Design review of a minibinder against Colletotrichum 3-hydroxyisobutyrate dehydrogenase

The target was mitochondrial 3-hydroxyisobutyrate dehydrogenase from Colletotrichum.

Target sequence: MGLAMATNLQKHLSQKQTPNLRFYNRTESRGAILKQLGGIPSTIRELVANSDIIFLSLSDDAAVESVLVEMLEESPNHLDKKIVVDTTTIQPSTSVKAKLMLQERGANYVAAPVVGTFPTAAKGQLLWILAGKEASVDAVSPYIIGAMGRAAVILGEDVSLASLMKSIA

Starting binder sequence: DEKIEKAKRYLKAFENVVKKINENGGDLTEARFSEEKKDGKTVITIRVRVEDDNGRPRSAIITMDDDGIEPKDYLLKKPN

Computed backbone of the complex, before any changes:
């Protein structure tokens, strides 16, 4: 799922002549196609230092919490005003926790679970369920609609509502 | 419990809006939900962006009861 989304995002960035996607994957062989498309393999420290918008696509709640802890430890002075967009399917309470962890460092969290299959993801046709601060959602939307998704449902600022709607959908 | 019912209400409203748009030949690209209190009632507003048959963006505002069962009225505004 995440590789398909990142591939489509990198293709979108290339078409717009926007700086290439920095990416981190613990299994480096998965990143070969992104590298071929111009993506830049990065550590978490490098990714946070050089990115305004950070997408997460992880396996579960524990992985989200672990990556966020690492970001906070590795980049304590680089998180102000960053936007973390979490596409992972997680519990509503984990979304609230993630928001609060980032807020302590001036960062913004957008809950962004996706609906669709792997073939849908490969076509860039996922439905995105978004919740977060309006300014943050507006800032990230150009990188979502038309690149990694066909449509977005924006639920307001309550991040737990996005995760809950995903579980019902 | 109340949040679960809200999520169900929003999902139902979203499904109804998508159906109506598709019946009129459009493809939804965005649905933005907001709530406000009006005369002691919660009013749900759904601001939608739609792509028509020619790929042109269109906008609409859909207003519903706090129950969110059916749209009561909507204003369709052509994008500039």
């Amino acid at each position: 799922m995440g590789l398909a989304m990142a591939t489509n995002l990198q293709k979108h960035l290339s078409q717009k002549q926007t700086p290439n996607l920095r990416f981190y994957n613990r299994t480096e062989s998965r990143g070969a196609i992104l590298k071929q498309l111009g993506g830049i393999p990065s550590t978490i420290r490098e990714l946070v230092a050089n990115s305004d918008i950070i997408f997460l696509s992880l396996s579960d709640d524990a992985a989200v919490e672990s990556v966020l802890v690492e970001m906070l430890e590795e980049s304590p002075n680089h998180l102000d005003k960053k936007i973390v967009v979490d596409t992972t399917t997680i519990q509503p309470s984990t979304s609230v926790k993630a928001k609060l962890m980032l807020q302590e460092r001036g960062a913004n969290y957008v809950a962004a679970p996706v609906v669709g299959t792997f073939p849908t993801a490969a076509k860039g046709q996922l439905l995105w369920i978004l919740a977060g601060k309006e300014a943050s959602v507006d800032a990230v939307s150009p990188y979502i609609i038309g690149a990694m998704g066909r449509a977005a449902v924006i639920l307001g600022e309550d991040v737990s509502l996005a995760s809950l709607m995903k579980s019902i959908a | 419990d109340e949040k679960i019912e809200k999520a169900k209400r929003y999902l139902k409203a979203f499904e109804n809006v998508v159906k109506k748009i598709n019946e009129n030949g459009g493809d939804l690209t965005e649905a933005r939900f907001s709530e406000e209190k009006k005369d002691g009632k919660t009013v749900i507003t759904i601001r939608v962006r739609v792509e028509d048959d020619n790929g042109r963006p269109r906008s609409a505002i859909i207003t519903m009861d706090d129950d969110g069962i059916e749209p009561k009225d909507y204003l369709l505004k052509k994008p500039n």

All structures and effects on binding described here came from computational prediction, not from laboratory measurement.

The first design changed Ala7 to Ser and Leu11 to Ser in the binder's first helix, where Ala7 had rested on the target's Leu164 and Leu11 on its Met165 and Ile168. In silico, affinity declined relative to the starting design, which remained the incumbent. Ser7 hydrogen-bonded to the backbone of target Met165, but Ser11 only grazed the leucine's partners, and binder Lys3, Ile4 and Tyr10 lost packing. Two small polar groups probably suited this greasy surface poorly.

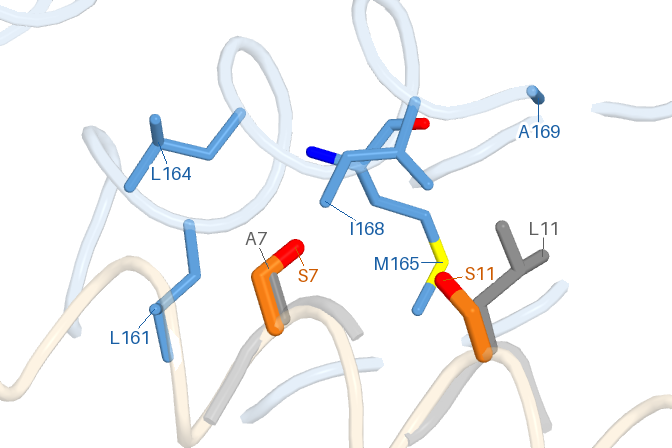
Ala7 to Ser and Leu11 to Ser, with old side chains in gray, new ones in orange, and target residues including Leu164, Met165 and Ile168 in blue. The close-ups each come from a single predicted structure, whose polar contacts are dashed; the text goes by what most predictions agree on, which may be fewer bonds.

The next design combined Lys6 to Glu with Leu11 to Trp, at helix positions that had touched target Leu161 and target Met165 and Ile168, respectively. As I read the prediction, the pair was a non-event for binding and was not kept. Glu6 preserved the lysine's contact, and Trp11 additionally reached target Leu127 and Ala169. Binder Lys8 and Tyr10 gained packing while Lys3 and Ile4 lost it, so the changes may have cancelled.

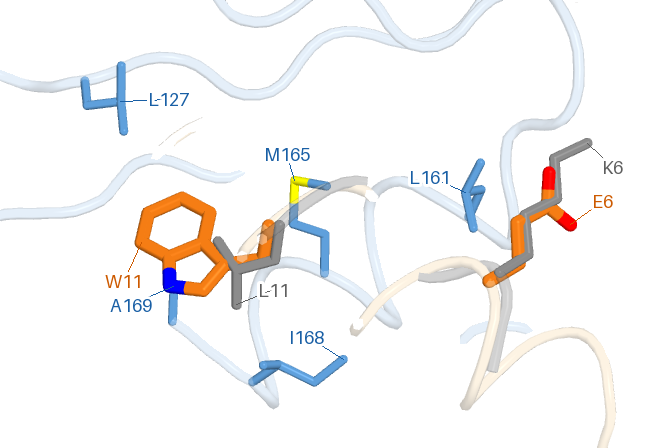
Leu11 to Trp and Lys6 to Glu, with target Leu127, Leu161, Met165, Ile168 and Ala169.

Lys6 to Asp came with Phe33 to Leu. Lys6 had lain against target Leu161, while Phe33, on the binder's first strand, had touched target Val153 and Leu155 and shared a backbone hydrogen bond with Ile154. Grafting both onto the incumbent loosened its predicted grip. Leu33 kept all but the Val153 contact, Asp6 had no stable partner, and binder Lys3 and Tyr10 lost packing. Either shorter side chain could have cost nonpolar coverage.

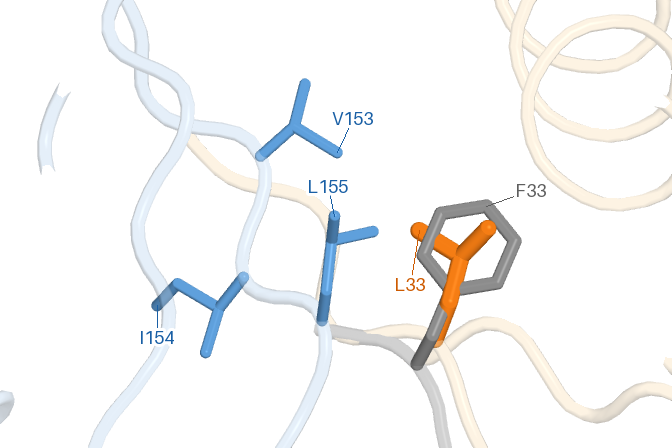
Phe33 to Leu, with target Val153, Ile154 and Leu155.

Another design changed Phe14 to Trp in the helix and Ala31 to Val in the strand. Phe14 had contacted target Leu127 and Val153, and the backbone of Ala31 had paired with target Ala152 and Ile154. The computed verdict was that binding worsened. Both new residues kept those contacts, though binder Leu11 lost target Ile168. Extra bulk at either site may have nudged the helix.

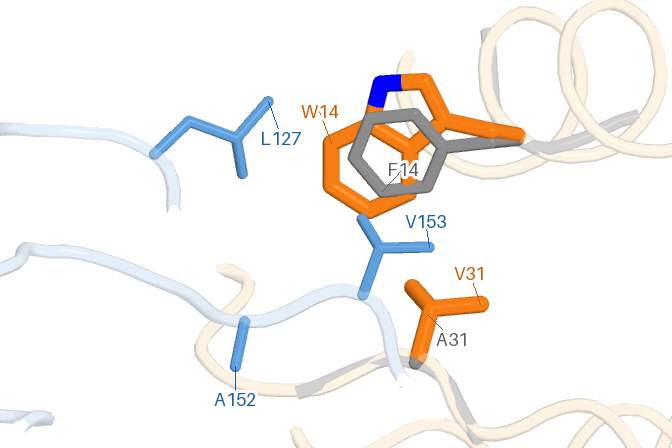
Ala31 to Val and Phe14 to Trp, with target Leu127, Ala152 and Val153.

Lys3 to Asn replaced a helix residue that had formed a salt bridge with target Asp158, hydrogen-bonded to Ser160 and leaned on Leu164. In the model, the replacement appeared neutral, and the lysine stayed. Asn3 hydrogen-bonded to both Asp158 and Ser160, which plausibly made up for the missing charge and packing.

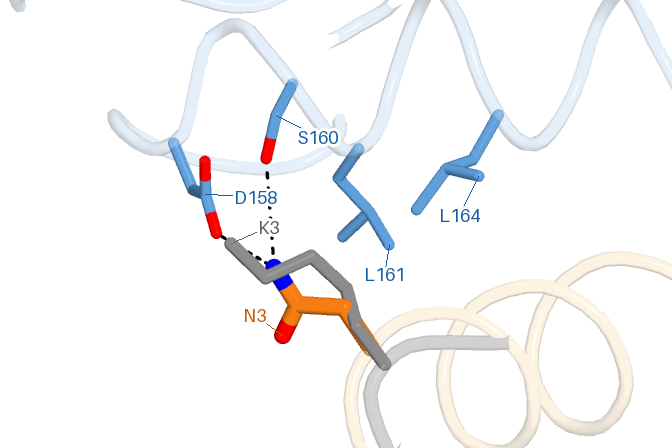
Lys3 to Asn, with target Asp158, Ser160, Leu161 and Leu164.

Leu11 to Phe was paired with Arg32 to Ile. Leu11 had covered target Met165 and Ile168, and Arg32, on the strand, had made a salt bridge with target Asp138 while lying along Ile154. Computed affinity fell below the incumbent's. Phe11 added target Ala169, and Ile32 kept Ile154 but could not form the bridge. Elsewhere, binder Glu30 gained target Ile145 and binder Ile4 lost target Leu164. The missing charge pair seemed the likelier cause, although it was not isolated.

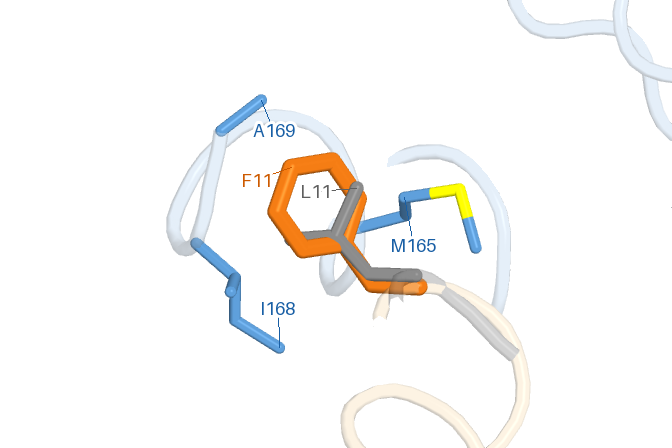
Leu11 to Phe, with target Met165, Ile168 and Ala169.

Two strand replacements followed, Thr29 to Ile and Phe33 to Ile. Thr29 had paired through its backbone with target Ala152, and Phe33 with target Ile154, its ring meeting Val153 and Leu155. I read the prediction as a gain for binding, and this design became the incumbent. The isoleucines kept all those contacts. Binder Lys8 and Leu28 now reached target Ile168 and Ala151, respectively, while binder Lys3 left target Leu164. Beta-branched residues favor strands, so isoleucine may have steadied the pairing, but neither replacement could be credited alone.

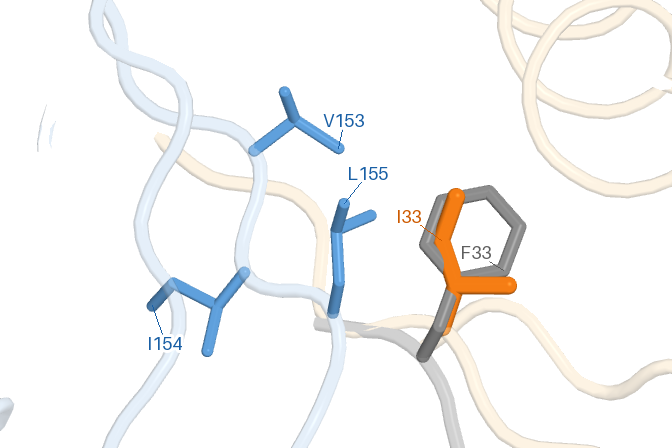
Phe33 to Ile, with target Val153, Ile154 and Leu155.

Leu11 to Tyr was made on this new incumbent, in which the leucine touched target Met165, Ile168 and Ala169. The graft left the modelled grip essentially unchanged and was not carried forward. Tyr11 met the same residues, while binder Tyr10 lost target Leu155 and Leu161. The site apparently had room for a ring without rewarding one.

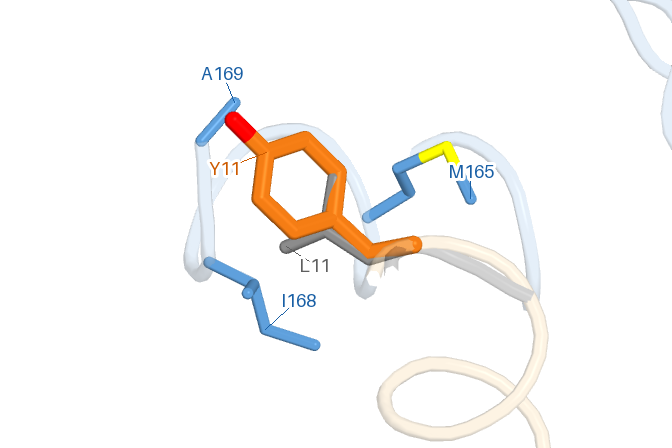
Leu11 to Tyr, with target Met165, Ile168 and Ala169.

Lys3 to Ala and Lys6 to Gln removed two charges from the helix. Lys3 had engaged target Asp158 and Ser160, and Lys6 target Leu161. The predicted verdict was steady binding, so the incumbent stood. Ala3 merely brushed the target, and Gln6 kept the Leu161 contact, though binder Tyr10 lost it. This suggested that the salt bridge at position 3 contributed little.

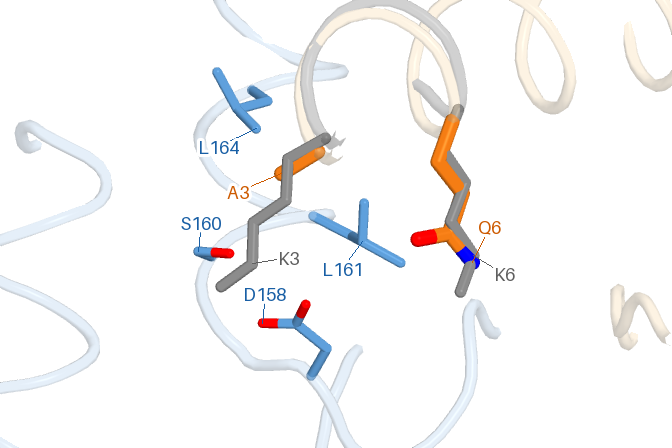
Lys3 to Ala and Lys6 to Gln, with target Asp158, Ser160, Leu161 and Leu164.

Ala7 to Phe put a ring where a methyl group had met target Leu164. According to the model, it appeared to compromise binding severely. Phe7 touched target Leu161, Leu164, Met165 and Ile168, but binder Lys3 lost its salt bridge, and binder Lys8 and Leu11 lost target Ile168 and Met165, respectively. The ring probably acted as a wedge, making contacts at its neighbors' expense.

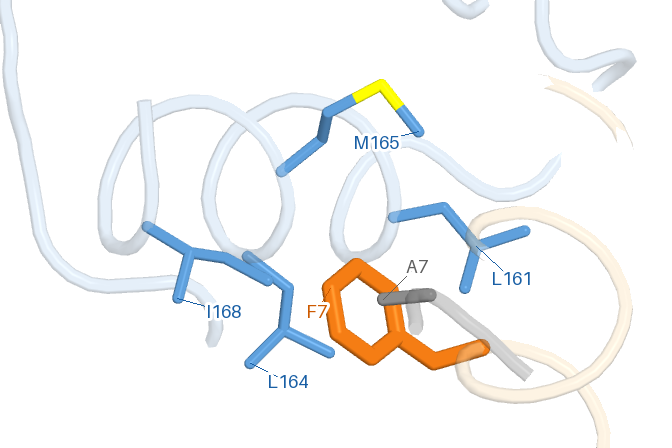
Ala7 to Phe, with target Leu161, Leu164, Met165 and Ile168.

Leu75 to Lys altered a binder loop residue that had no consistent contact with the target. In silico, affinity improved over the incumbent, and the replacement was carried forward. Lys75 had no stable target partner either, so the contacts did not explain the result. A charged residue may simply have suited that loop better.

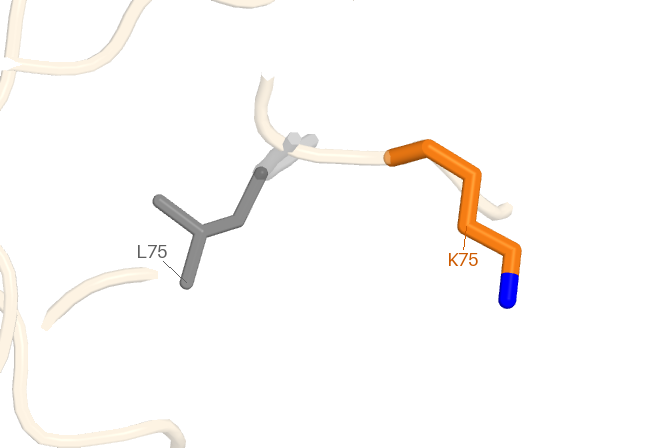
Leu75 to Lys, with the old binder laid onto the new pose and no target residue near enough to draw.

Ala31 to Leu and Arg32 to Ile changed adjacent strand residues. Ala31 had paired with the backbone of target Ala152 and Ile154, and Arg32 had engaged target Asp138 and Ile154. To my eye, the prediction showed a large loss for binding. The backbone bonds survived and Ile32 still touched Ile154, but the salt bridge vanished and binder Ile33 lost target Val153. Crowding at position 31 may have compounded the loss of the charge.

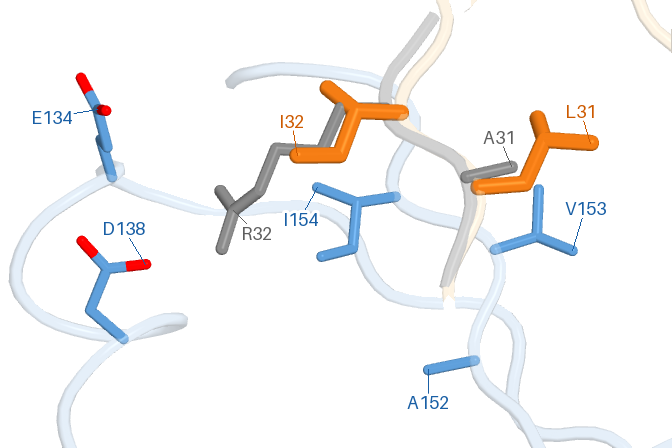
Ala31 to Leu and Arg32 to Ile, with target Asp138, Ala152, Val153 and Ile154.

Ile4 to Leu in the helix accompanied Glu30 to Leu in the strand. Ile4 had touched target Leu164, and Glu30 target Ile145 and Ile154. Adding them to the incumbent left its expected grip about the same, and neither was kept. Leu30 added target Ala152 and binder Ala31 gained target Val153, but Leu4 only skimmed the surface and binder Leu11 lost target Ala169. Gains along the strand perhaps offset losses along the helix.

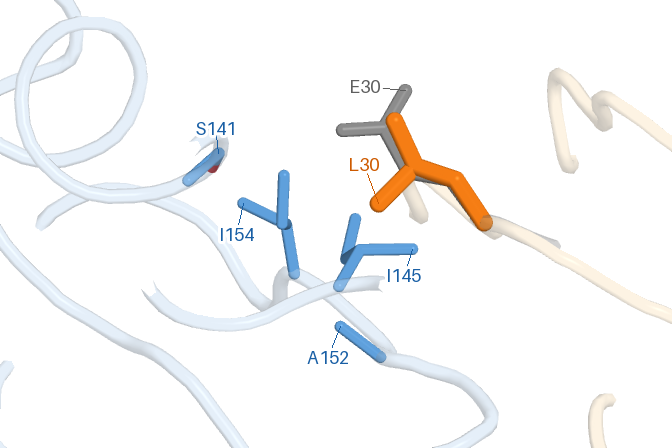
Glu30 to Leu, with target Ser141, Ile145, Ala152 and Ile154.

Arg32 to Ile was also tried with Ile33 to Ser. Arg32 had bridged to target Asp138 and touched Ile154, while Ile33 had covered target Val153 and Leu155 and paired with the Ile154 backbone. The computed verdict was that binding worsened greatly. The binder could not be placed reliably, so no new contacts could be read. Removing a salt bridge and a nonpolar anchor together may have undone the strand's hold.

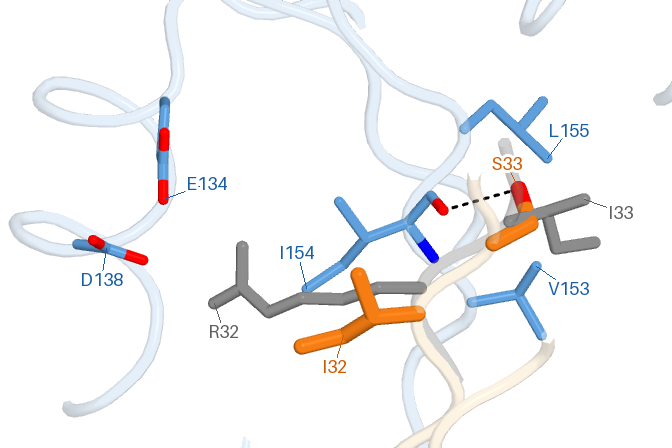
Ile33 to Ser and Arg32 to Ile, with target Asp138, Val153, Ile154 and Leu155.

Ala7 to Ile changed the helix residue facing target Leu164. In the prediction, it appeared to compromise binding. Ile7 reached target Leu161, Leu164, Met165 and Ile168, and binder Lys3 gained Leu161, but binder Tyr10, Leu11 and Phe14 lost target Leu161, Ala169 and Leu127, respectively. As with phenylalanine, bulk here probably disturbed the seating of the helix.

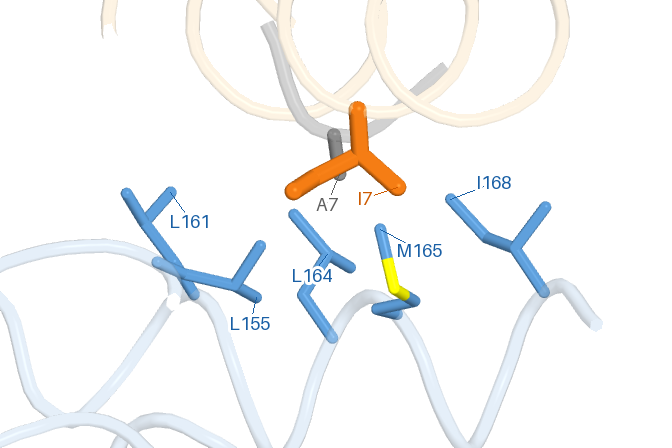
Ala7 to Ile, with target Leu161, Leu164, Met165 and Ile168.

The best design overall carried Thr29 to Ile, Phe33 to Ile and Leu75 to Lys. It was predicted to bind far better than the starting design, and its interface was modelled with confidence.

Final binder sequence: DEKIEKAKRYLKAFENVVKKINENGGDLIEARISEEKKDGKTVITIRVRVEDDNGRPRSAIITMDDDGIEPKDYKLKKPN

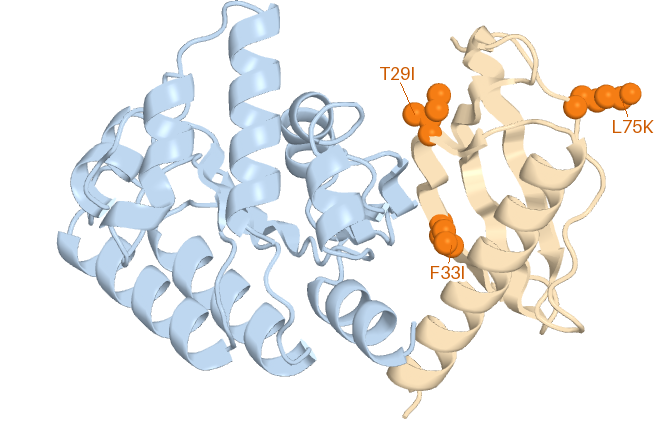
The whole final complex, with the target in pale blue, the binder in pale orange and side chains that differ from the start as orange spheres.

The predictions favored a binder strand whose positions 29, 31 and 33 paired with the backbone of target Ala152 and Ile154. Isoleucines at 29 and 33 did well together, with the latter covering target Val153 and Leu155. Alanine was preferred at 31, and arginine at 32 opposite target Asp138. Every design that enlarged 31, removed that arginine, or put leucine or serine at 33 fared worse, so these looked like changes to avoid, though each came with a second replacement.

On the helix, the predictions favored nonpolar coverage of target Leu161, Leu164, Met165 and Ile168, with binder Phe14 against target Leu127 and Val153. The clearest requirement was a small residue at binder position 7, where both phenylalanine and isoleucine lowered predicted binding despite touching more of the target. Position 11 accepted leucine or an aromatic residue, whereas serines at both 7 and 11 were disfavored. Binder positions 3, 4, 6 and 30 tolerated some variation, although aspartate at 6 was part of a losing design. Away from the interface, the predictions preferred lysine to leucine at position 75.